# A nanobody against a bacterial transketolase C-terminal domain-containing protein

The surface this nanobody covers combines the target's N-terminal segment, a short strand and one face of a helix, with charged side chains interspersed among tyrosines and aliphatic residues. The target is a bacterial transketolase C-terminal domain-containing protein, possibly just one domain of it. All structures and binding changes here are computed, and none has been confirmed by measurement.

Target sequence: MTSTDRYQKEEPFKIGKAIKYREGSDITIISTGIMLDESLKAAGELEKQGVSAELLHIHTIKPIDKEAIIASAAKTKHVITVEEHSIIGGLGSAVAEVLSENQPAKLRRIGTNDRFGVSGKMDELLDLFELRAHRIISTANELLGHRVTS

Starting nanobody: QVQLQESGGGLVQAGGSLRLSCAASGRTSSIAVVGWFRQAPGKEREFVAAISWYPGNTYDADSVKGRFAISRDNAKNTVYLQMNSLKPEDTAVYYCAANYLYYLPIREEDVDYWGQGTQVTVSS

The two are predicted to dock like this:
Amino acid sequence: MTSTDRYQKEEPFKIGKAIKYREGSDITIISTGIMLDESLKAAGELEKQGVSAELLHIHTIKPIDKEAIIASAAKTKHVITVEEHSIIGGLGSAVAEVLSENQPAKLRRIGTNDRFGVSGKMDELLDLFELRAHRIISTANELLGHRVTS
Amino acid sequence: QVQLQESGGGLVQAGGSLRLSCAASGRTSSIAVVGWFRQAPGKEREFVAAISWYPGNTYDADSVKGRFAISRDNAKNTVYLQMNSLKPEDTAVYYCAANYLYYLPIREEDVDYWGQGTQVTVSS
């Protein structure tokens, strides 16, 4: 079941507006594209560990919801971006620009890192690029200065 | 560390309406999804409806689609189940359920917190 198959009624998205999926105070996770499901899993597991994670899902990078990013970063001071593409020229870069010009925060960007020429089933590609909940969780704990287990 | 308290159950005639409430207390920031299950006598507990705390996405079981509507009031930490056009087969104990993880529909084995249940009886 994909994330889109999980909803019979959902809030309409608006161009340039992020959708909050979880309210949090310790760290902000910003996802785009197909990374919503893994980010939801990660945020839930972080909560079980006592880490309050905010989750914003961004449909539109141009224009990006600057106001939502700034407000969340001001609260949490720690931001992770998650995308199924290269972090160069995508979500991570756009968020880095917003933060650097408006609201400094510690940032980590999770993506494919420009690996080319790979094809396969979606689950296999997510595993190959390490785009799973456990990477988001370990990155969050590292960013927060918590002990990270391998 | 989350407590769920149901209210609003009772006896109603077929075709009537009831509104169930589920008030959450304790560490409510941990909840991603809240929903309802029901268990009729001699039957297994079944999913009815669920709503995400954010952004408010819903999922209704086919057996109640169009008749039941789930909603939430995040300021009151409360979820509501509006039950219309009630039928005798809707007679059951209704349980509020909450989950850390963002699943719609909620599977019974994935529920992190249960309420104590409230009886709904629909007379013919």

Numbering runs sequentially along each chain and follows no antibody scheme. Every mutation is in the binder, and each design is built on and compared with the current lead, initially the starting nanobody.

Design 1. Is aspartate in place of Asn57, in CDR2, bad news for binding? Prediction: yes, binding suffers. Asn57 rests against target Tyr7 and hydrogen-bonds to the backbone of target Glu11, whereas the mutant has no reliable modelled pose. Aspartate lacks the amide's hydrogen-bond donor and brings negative charge near target glutamates, either of which could matter here.

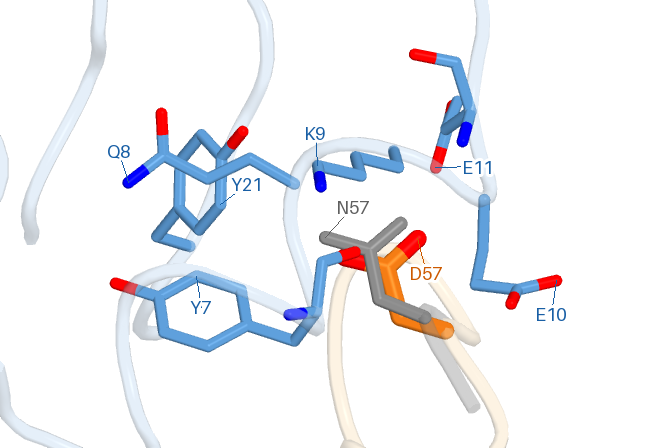
Aspartate in place of Asn57 near target Tyr7 and Glu11, with the old side chain gray, the new one orange and target residues blue. Only one of the repeated predictions is pictured each time, with dashes for its possible hydrogen bonds; a bond that most other predictions lack is treated as absent in the text.

Design 2. With tyrosine in place of Leu101 and serine in place of Tyr103, both in CDR3, does binding drop? Prediction: no, it climbs. Leu101 lies against Gly44 of the target helix. Tyrosine keeps that contact, reaches target Lys48 and hydrogen-bonds to target Glu45. Position 103 makes no lasting contact before or after, so Tyr101 is the likelier contributor, though it is not tested alone. This design becomes the current lead.

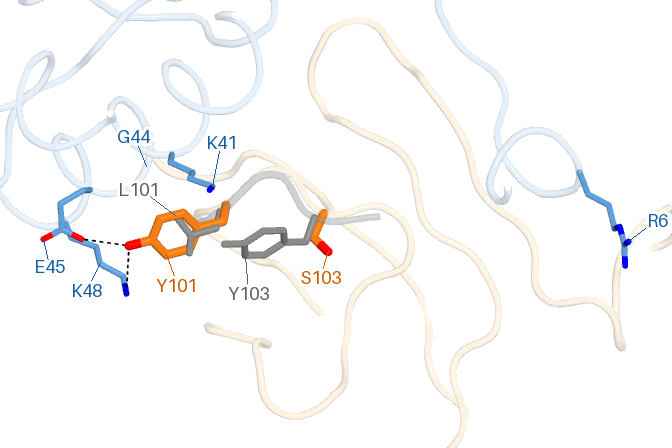
Tyrosine in place of Leu101 and serine in place of Tyr103, with target Gly44, Glu45 and Lys48.

Design 3. In what direction, if any, does aspartate in place of Asn57 move binding in this new background? Prediction: downward. Asn57 now touches target Glu10 and bonds to the Glu11 backbone; aspartate instead touches Lys9 and bonds to the Glu10 backbone. Binder Pro55 loses target Glu11, and binder Thr58 loses its backbone hydrogen bond with target Lys9, suggesting that CDR2 sits less snugly.

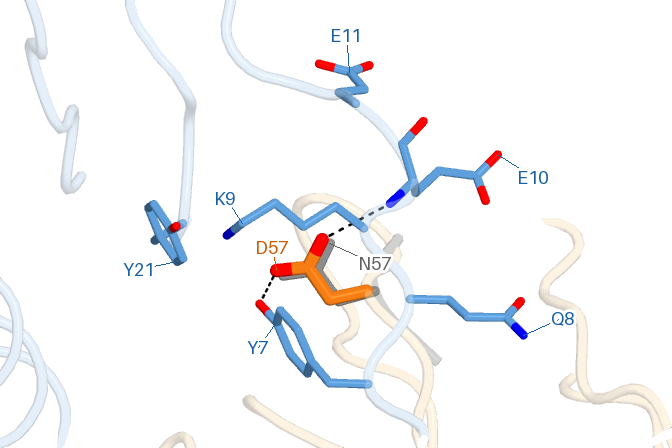
Aspartate in place of Asn57 beside target Lys9, Glu10 and Glu11.

Design 4. Does it help or hurt to put lysine in place of Thr58, phenylalanine in place of Tyr59 and aspartate in place of Tyr102? Prediction: it hurts badly. In the current lead, Thr58 pairs backbones with target Lys9, Tyr59 touches target Gln8, and Tyr102 nestles against target Tyr21 and Leu40. The mutant cannot be placed with confidence. A carboxylate on that hydrophobic patch is a plausible cause, but the other mutations may contribute.

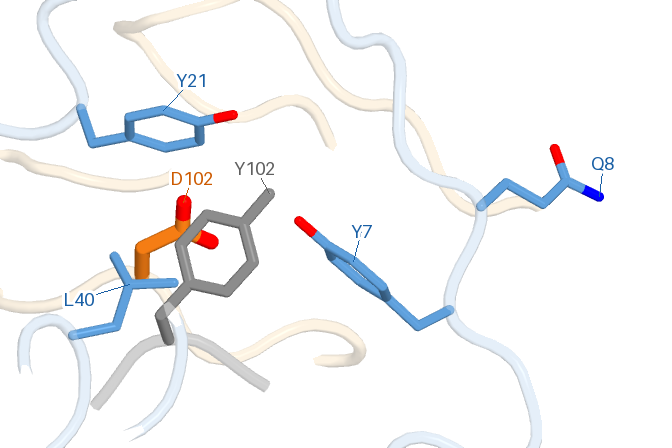
Aspartate in place of Tyr102, with target Tyr21 and Leu40.

Design 5. Are histidine in place of Tyr59 and glutamate in place of Tyr100 bad news for binding? Prediction: yes, binding suffers severely. Tyr59 contacts target Gln8, while Tyr100 lies over target Glu47 and Lys48 and bonds through its backbone to target Arg22. No dependable pose emerges. Losing the ring at 100 and adding an acid near Glu47 may be costly, though the two mutations cannot be separated.

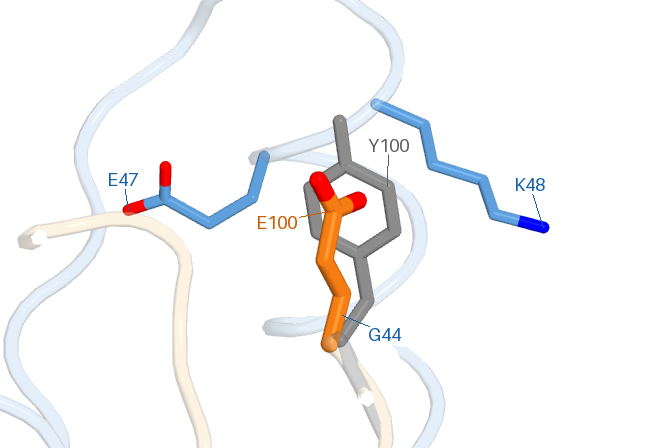
Glutamate in place of Tyr100, overlaid on the earlier design's pose near target Gly44, Glu47 and Lys48.

Design 6. With arginine in place of Ser29, glutamate in place of Ser103 and glutamate in place of Pro105, does binding drop? Prediction: no, it rises. In CDR1, Ser29 grazes target Glu23 and Glu47, and arginine only brushes these plus Arg22 and Ser25. Positions 103 and 105 have no persistent contacts before or after, so the contacts do not explain the gain. All three mutations carry forward in the new current lead.

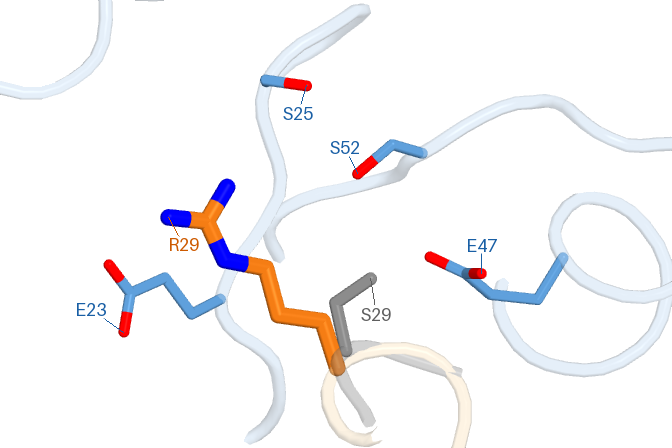
Arginine in place of Ser29, with target Glu23, Ser25 and Glu47.

Design 7. Which way, if any, does binding move with leucine in place of Asn57, asparagine in place of Tyr100 and isoleucine in place of Leu104? Prediction: sharply downward. Asn57 had contacted target Glu10 and the Glu11 backbone, and Tyr100 had contacted target Arg22 and Lys48; Leu104 had no steady partner. The mutant's placement is uncertain. Losing a polar side chain at 57 and a ring at 100 could both count.

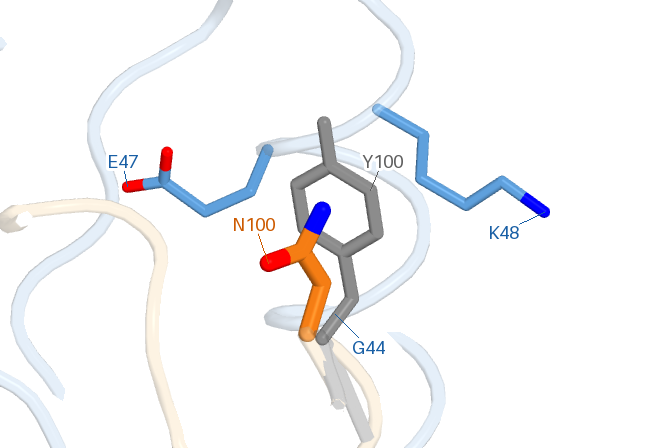
Asparagine in place of Tyr100, overlaid on the earlier design's pose near target Gly44, Glu47 and Lys48.

Design 8. Do glycine in place of Tyr101 and aspartate in place of Glu103 help or hurt? Prediction: they hurt greatly. Tyr101 covers target Gly44, Glu45 and Lys48 and hydrogen-bonds to Glu45, while Glu103 has no stable contact. The mutant finds no convincing pose. Glycine removes the whole side chain and loosens the loop, making it the stronger suspect.

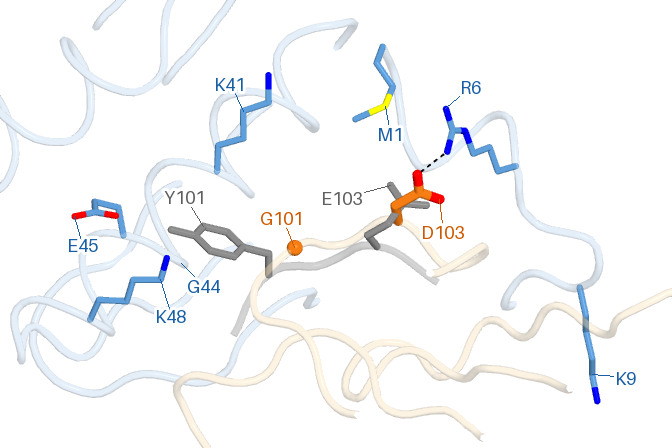
Glycine in place of Tyr101 and aspartate in place of Glu103, with target Arg6, Gly44, Glu45 and Lys48.

Design 9. Is arginine in place of Tyr54, in CDR2, bad news for binding? Prediction: yes, very bad news. Tyr54 spreads across target Lys20, Tyr21 and Glu23 and hydrogen-bonds to Glu23. With this single mutation, no reliable pose remains. Arginine could in principle pair with Glu23, but it probably replaces the ring's packing poorly and may be repelled by Lys20.

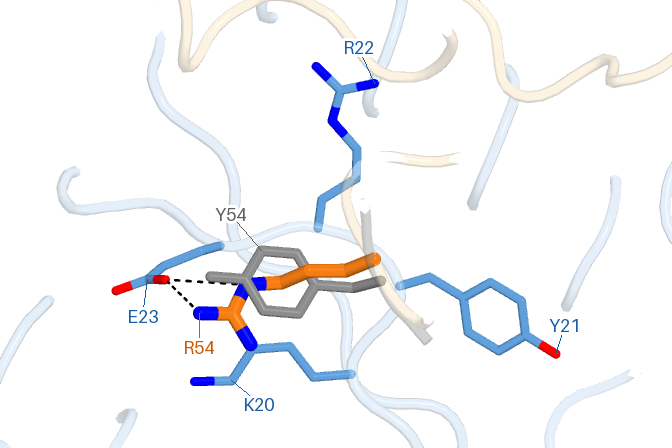
Arginine in place of Tyr54, with target Lys20, Tyr21 and Glu23.

Design 10. With aspartate in place of Asn57 in the current lead, does binding drop? Prediction: no, it climbs steeply. Asparagine's contacts with target Glu10 and Glu11 give way to packing on Tyr7 and Lys9 and a salt bridge with Lys9. Binder Tyr59 gains target Tyr7, binder Tyr102 gains target Thr4, and framework Arg72 forms a salt bridge with target Glu10. Binder Glu103 and Glu105 both pair with target Arg6 in this model. Since the same mutation is predicted to hurt in designs 1 and 3, its benefit evidently depends on design 6's mutations, perhaps because those glutamates help position the target's N-terminal segment. This becomes the current lead.

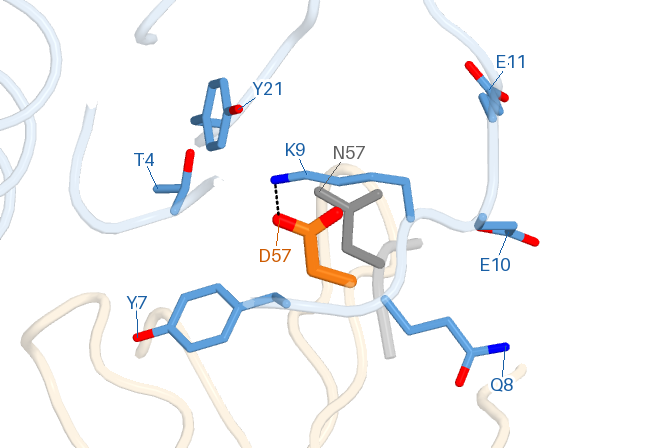
Aspartate in place of Asn57, with target Tyr7, Lys9 and Glu10.

Design 11. In what direction, if any, does tyrosine in place of Glu103 move binding? Prediction: far downward. Glu103 forms a salt bridge with target Arg6 and a hydrogen bond with target Tyr7; tyrosine merely leans on Arg6. Binder Asp57 also loses target Lys9, and binder Thr58 loses its backbone bond with target Gln8. This suggests that CDR2 and CDR3 support each other's hold on the N-terminal segment.

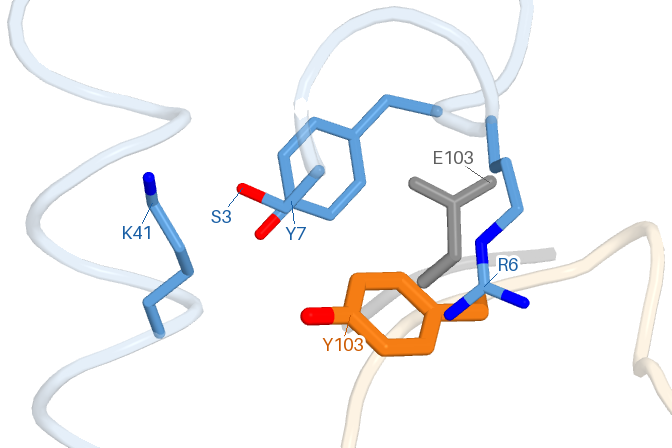
Tyrosine in place of Glu103 beside target Arg6 and Tyr7.

Design 12. Do phenylalanine in place of Pro55 and arginine in place of Tyr102 help or hurt? Prediction: they hurt severely. Pro55 fits against target Ile19 and Tyr21, and Tyr102 against target Thr4, Tyr7, Tyr21 and Leu40. The mutant's position is unresolved. Extra bulk at 55 or charge at 102 could each disturb this largely hydrophobic area.

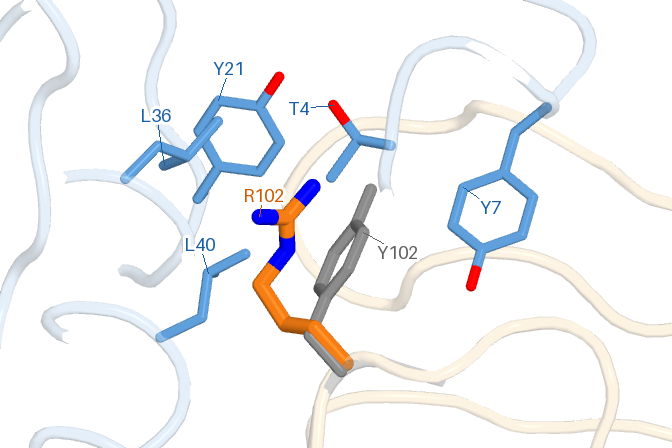
Arginine in place of Tyr102, overlaid on the earlier design's pose near target Thr4, Tyr7, Tyr21 and Leu40.

Design 13. Are lysine in place of Tyr101 and tryptophan in place of Glu103 bad news for binding? Prediction: yes, binding suffers greatly. Tyr101 had covered target Gly44, Glu45 and Lys48, and Glu103 had held target Arg6 and Tyr7. No trustworthy pose results. Design 11 suggests that an aromatic at 103 could suffice to explain the loss, so lysine's share is unknown.

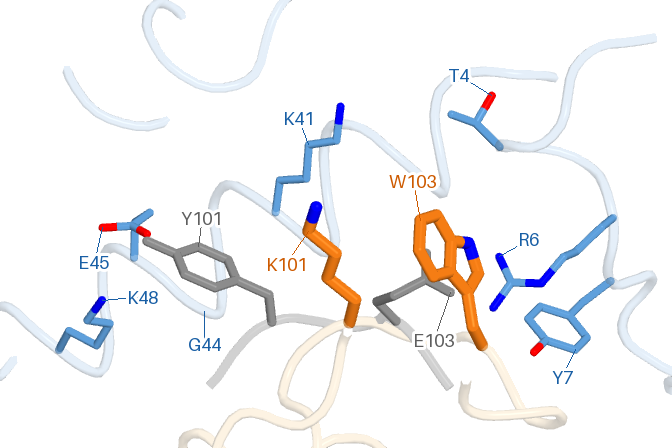
Lysine in place of Tyr101 and tryptophan in place of Glu103, with target Arg6, Tyr7, Glu45 and Lys48.

Design 14. With serine in place of Asp57, does binding drop? Prediction: yes, it drops steeply. Serine still touches target Tyr7 but gives up the salt bridge with target Lys9. Binder Pro55 regains target Glu11, yet binder Arg72, Tyr102 and Glu103 lose their links to target Glu10, Thr4 and Tyr7, respectively. A small polar group appears unable to substitute for the charge in this background.

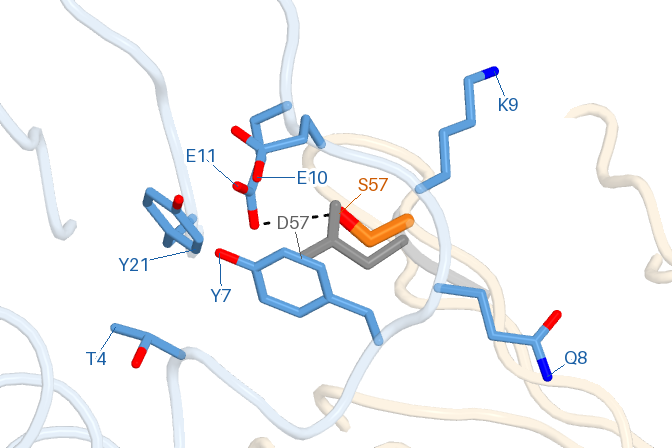
Serine in place of Asp57 near target Tyr7, Lys9 and Glu10.

Design 15. Which way, if any, does binding move with tryptophan in place of Tyr59, alanine in place of Tyr101 and valine in place of Tyr102? Prediction: strongly downward. Tyr59 had touched target Tyr7, Tyr101 the target helix, and Tyr102 the patch around target Tyr21 and Leu40. The mutant has no well-defined pose. Shrinking two neighbouring rings probably removes much packing, though no one mutation can be blamed.

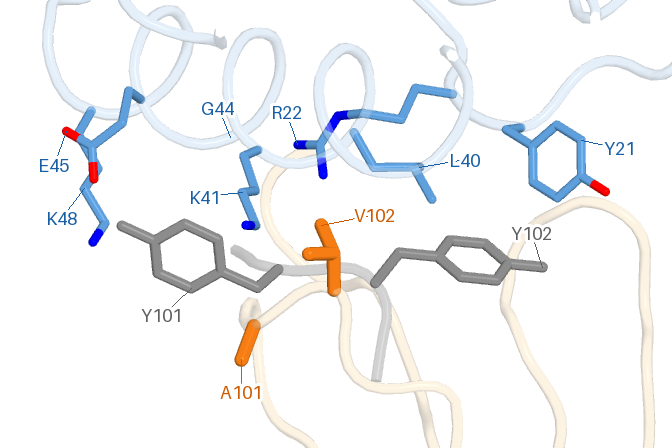
Valine in place of Tyr102 and alanine in place of Tyr101, with target Tyr21, Leu40, Gly44 and Glu45.

Design 16. Does lysine in place of Asp57 help or hurt? Prediction: it hurts a great deal. Aspartate's contacts with target Tyr7 and Lys9 give way to glancing ones with Gln8, Glu10 and Tyr21. Binder Tyr59, Arg72 and Tyr102 lose target Tyr7, Glu10 and Thr4, respectively. Repulsion from target Lys9 may contribute, although serine shows that simply removing the acid is already costly in the model.

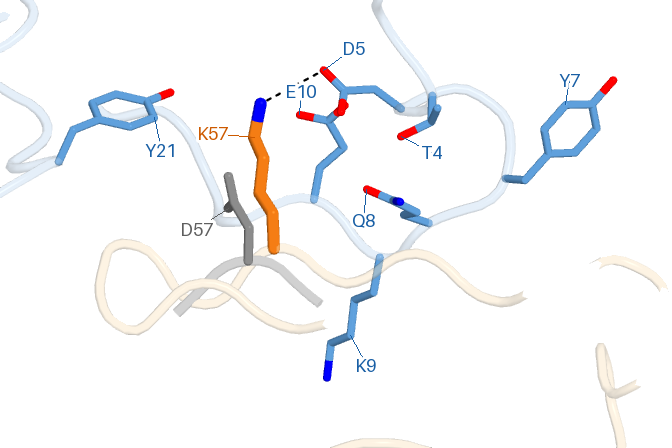
Lysine in place of Asp57, with target Tyr7, Gln8, Lys9 and Glu10.

Design 17. Are leucine in place of Ile31 and aspartate in place of Glu103 bad news for binding? Prediction: no, binding stays about the same. Either side chain at CDR1 position 31 only skims target Arg22. Aspartate retains the salt bridge with target Arg6 and the hydrogen bond with target Tyr7, suggesting that the carboxylate matters more than its reach. The current lead is unchanged.

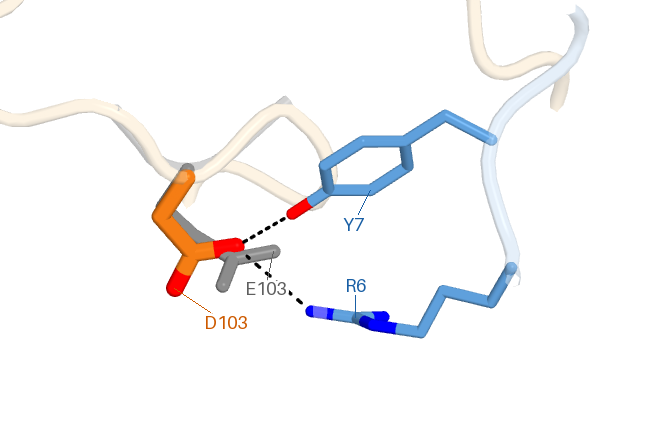
Aspartate in place of Glu103 beside target Arg6 and Tyr7.

The best design overall is design 10, with a confidently modelled interface and much stronger predicted binding than the start. It carries Arg29, Asp57, Tyr101, Glu103 and Glu105.

Final nanobody: QVQLQESGGGLVQAGGSLRLSCAASGRTRSIAVVGWFRQAPGKEREFVAAISWYPGDTYDADSVKGRFAISRDNAKNTVYLQMNSLKPEDTAVYYCAANYYYELEIREEDVDYWGQGTQVTVSS

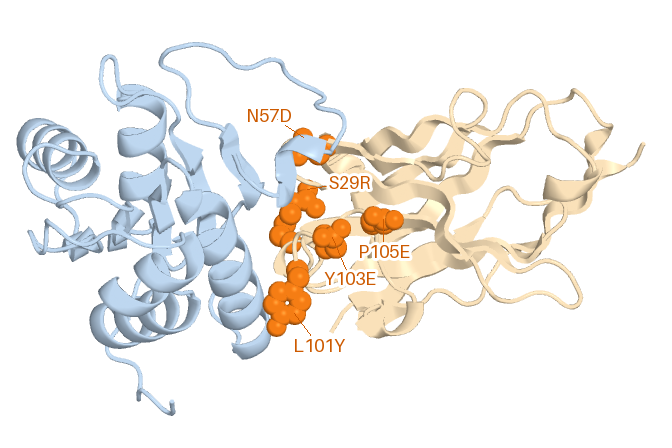
The whole final complex, with the target pale blue, the binder pale orange and side chains that differ from the start as orange spheres.

For this target, the predictions favor acids facing the N-terminal segment: binder Asp57 for target Lys9, and glutamate or aspartate at binder 103 for target Arg6, which binder Glu105 also engages. Asp57 is favored only once Arg29, Glu103 and Glu105 are present. Binder Arg72 and Arg27 add salt bridges to target Glu10 and Glu47, though neither is varied.

Along the strand and helix, the predictions favor binder tyrosines: Tyr54 over target Lys20 to Glu23, Tyr100 over Glu47 and Lys48, Tyr101 over Gly44 and Glu45, and Tyr102 against Tyr21 and Leu40, with binder Pro55 beside target Ile19. Only Tyr54 is tested alone, so the case for the others is less direct. The predictions argue against arginine at 54, serine or lysine at 57, an aromatic in place of the acid at 103, and combinations that put small or charged residues at 100 to 102.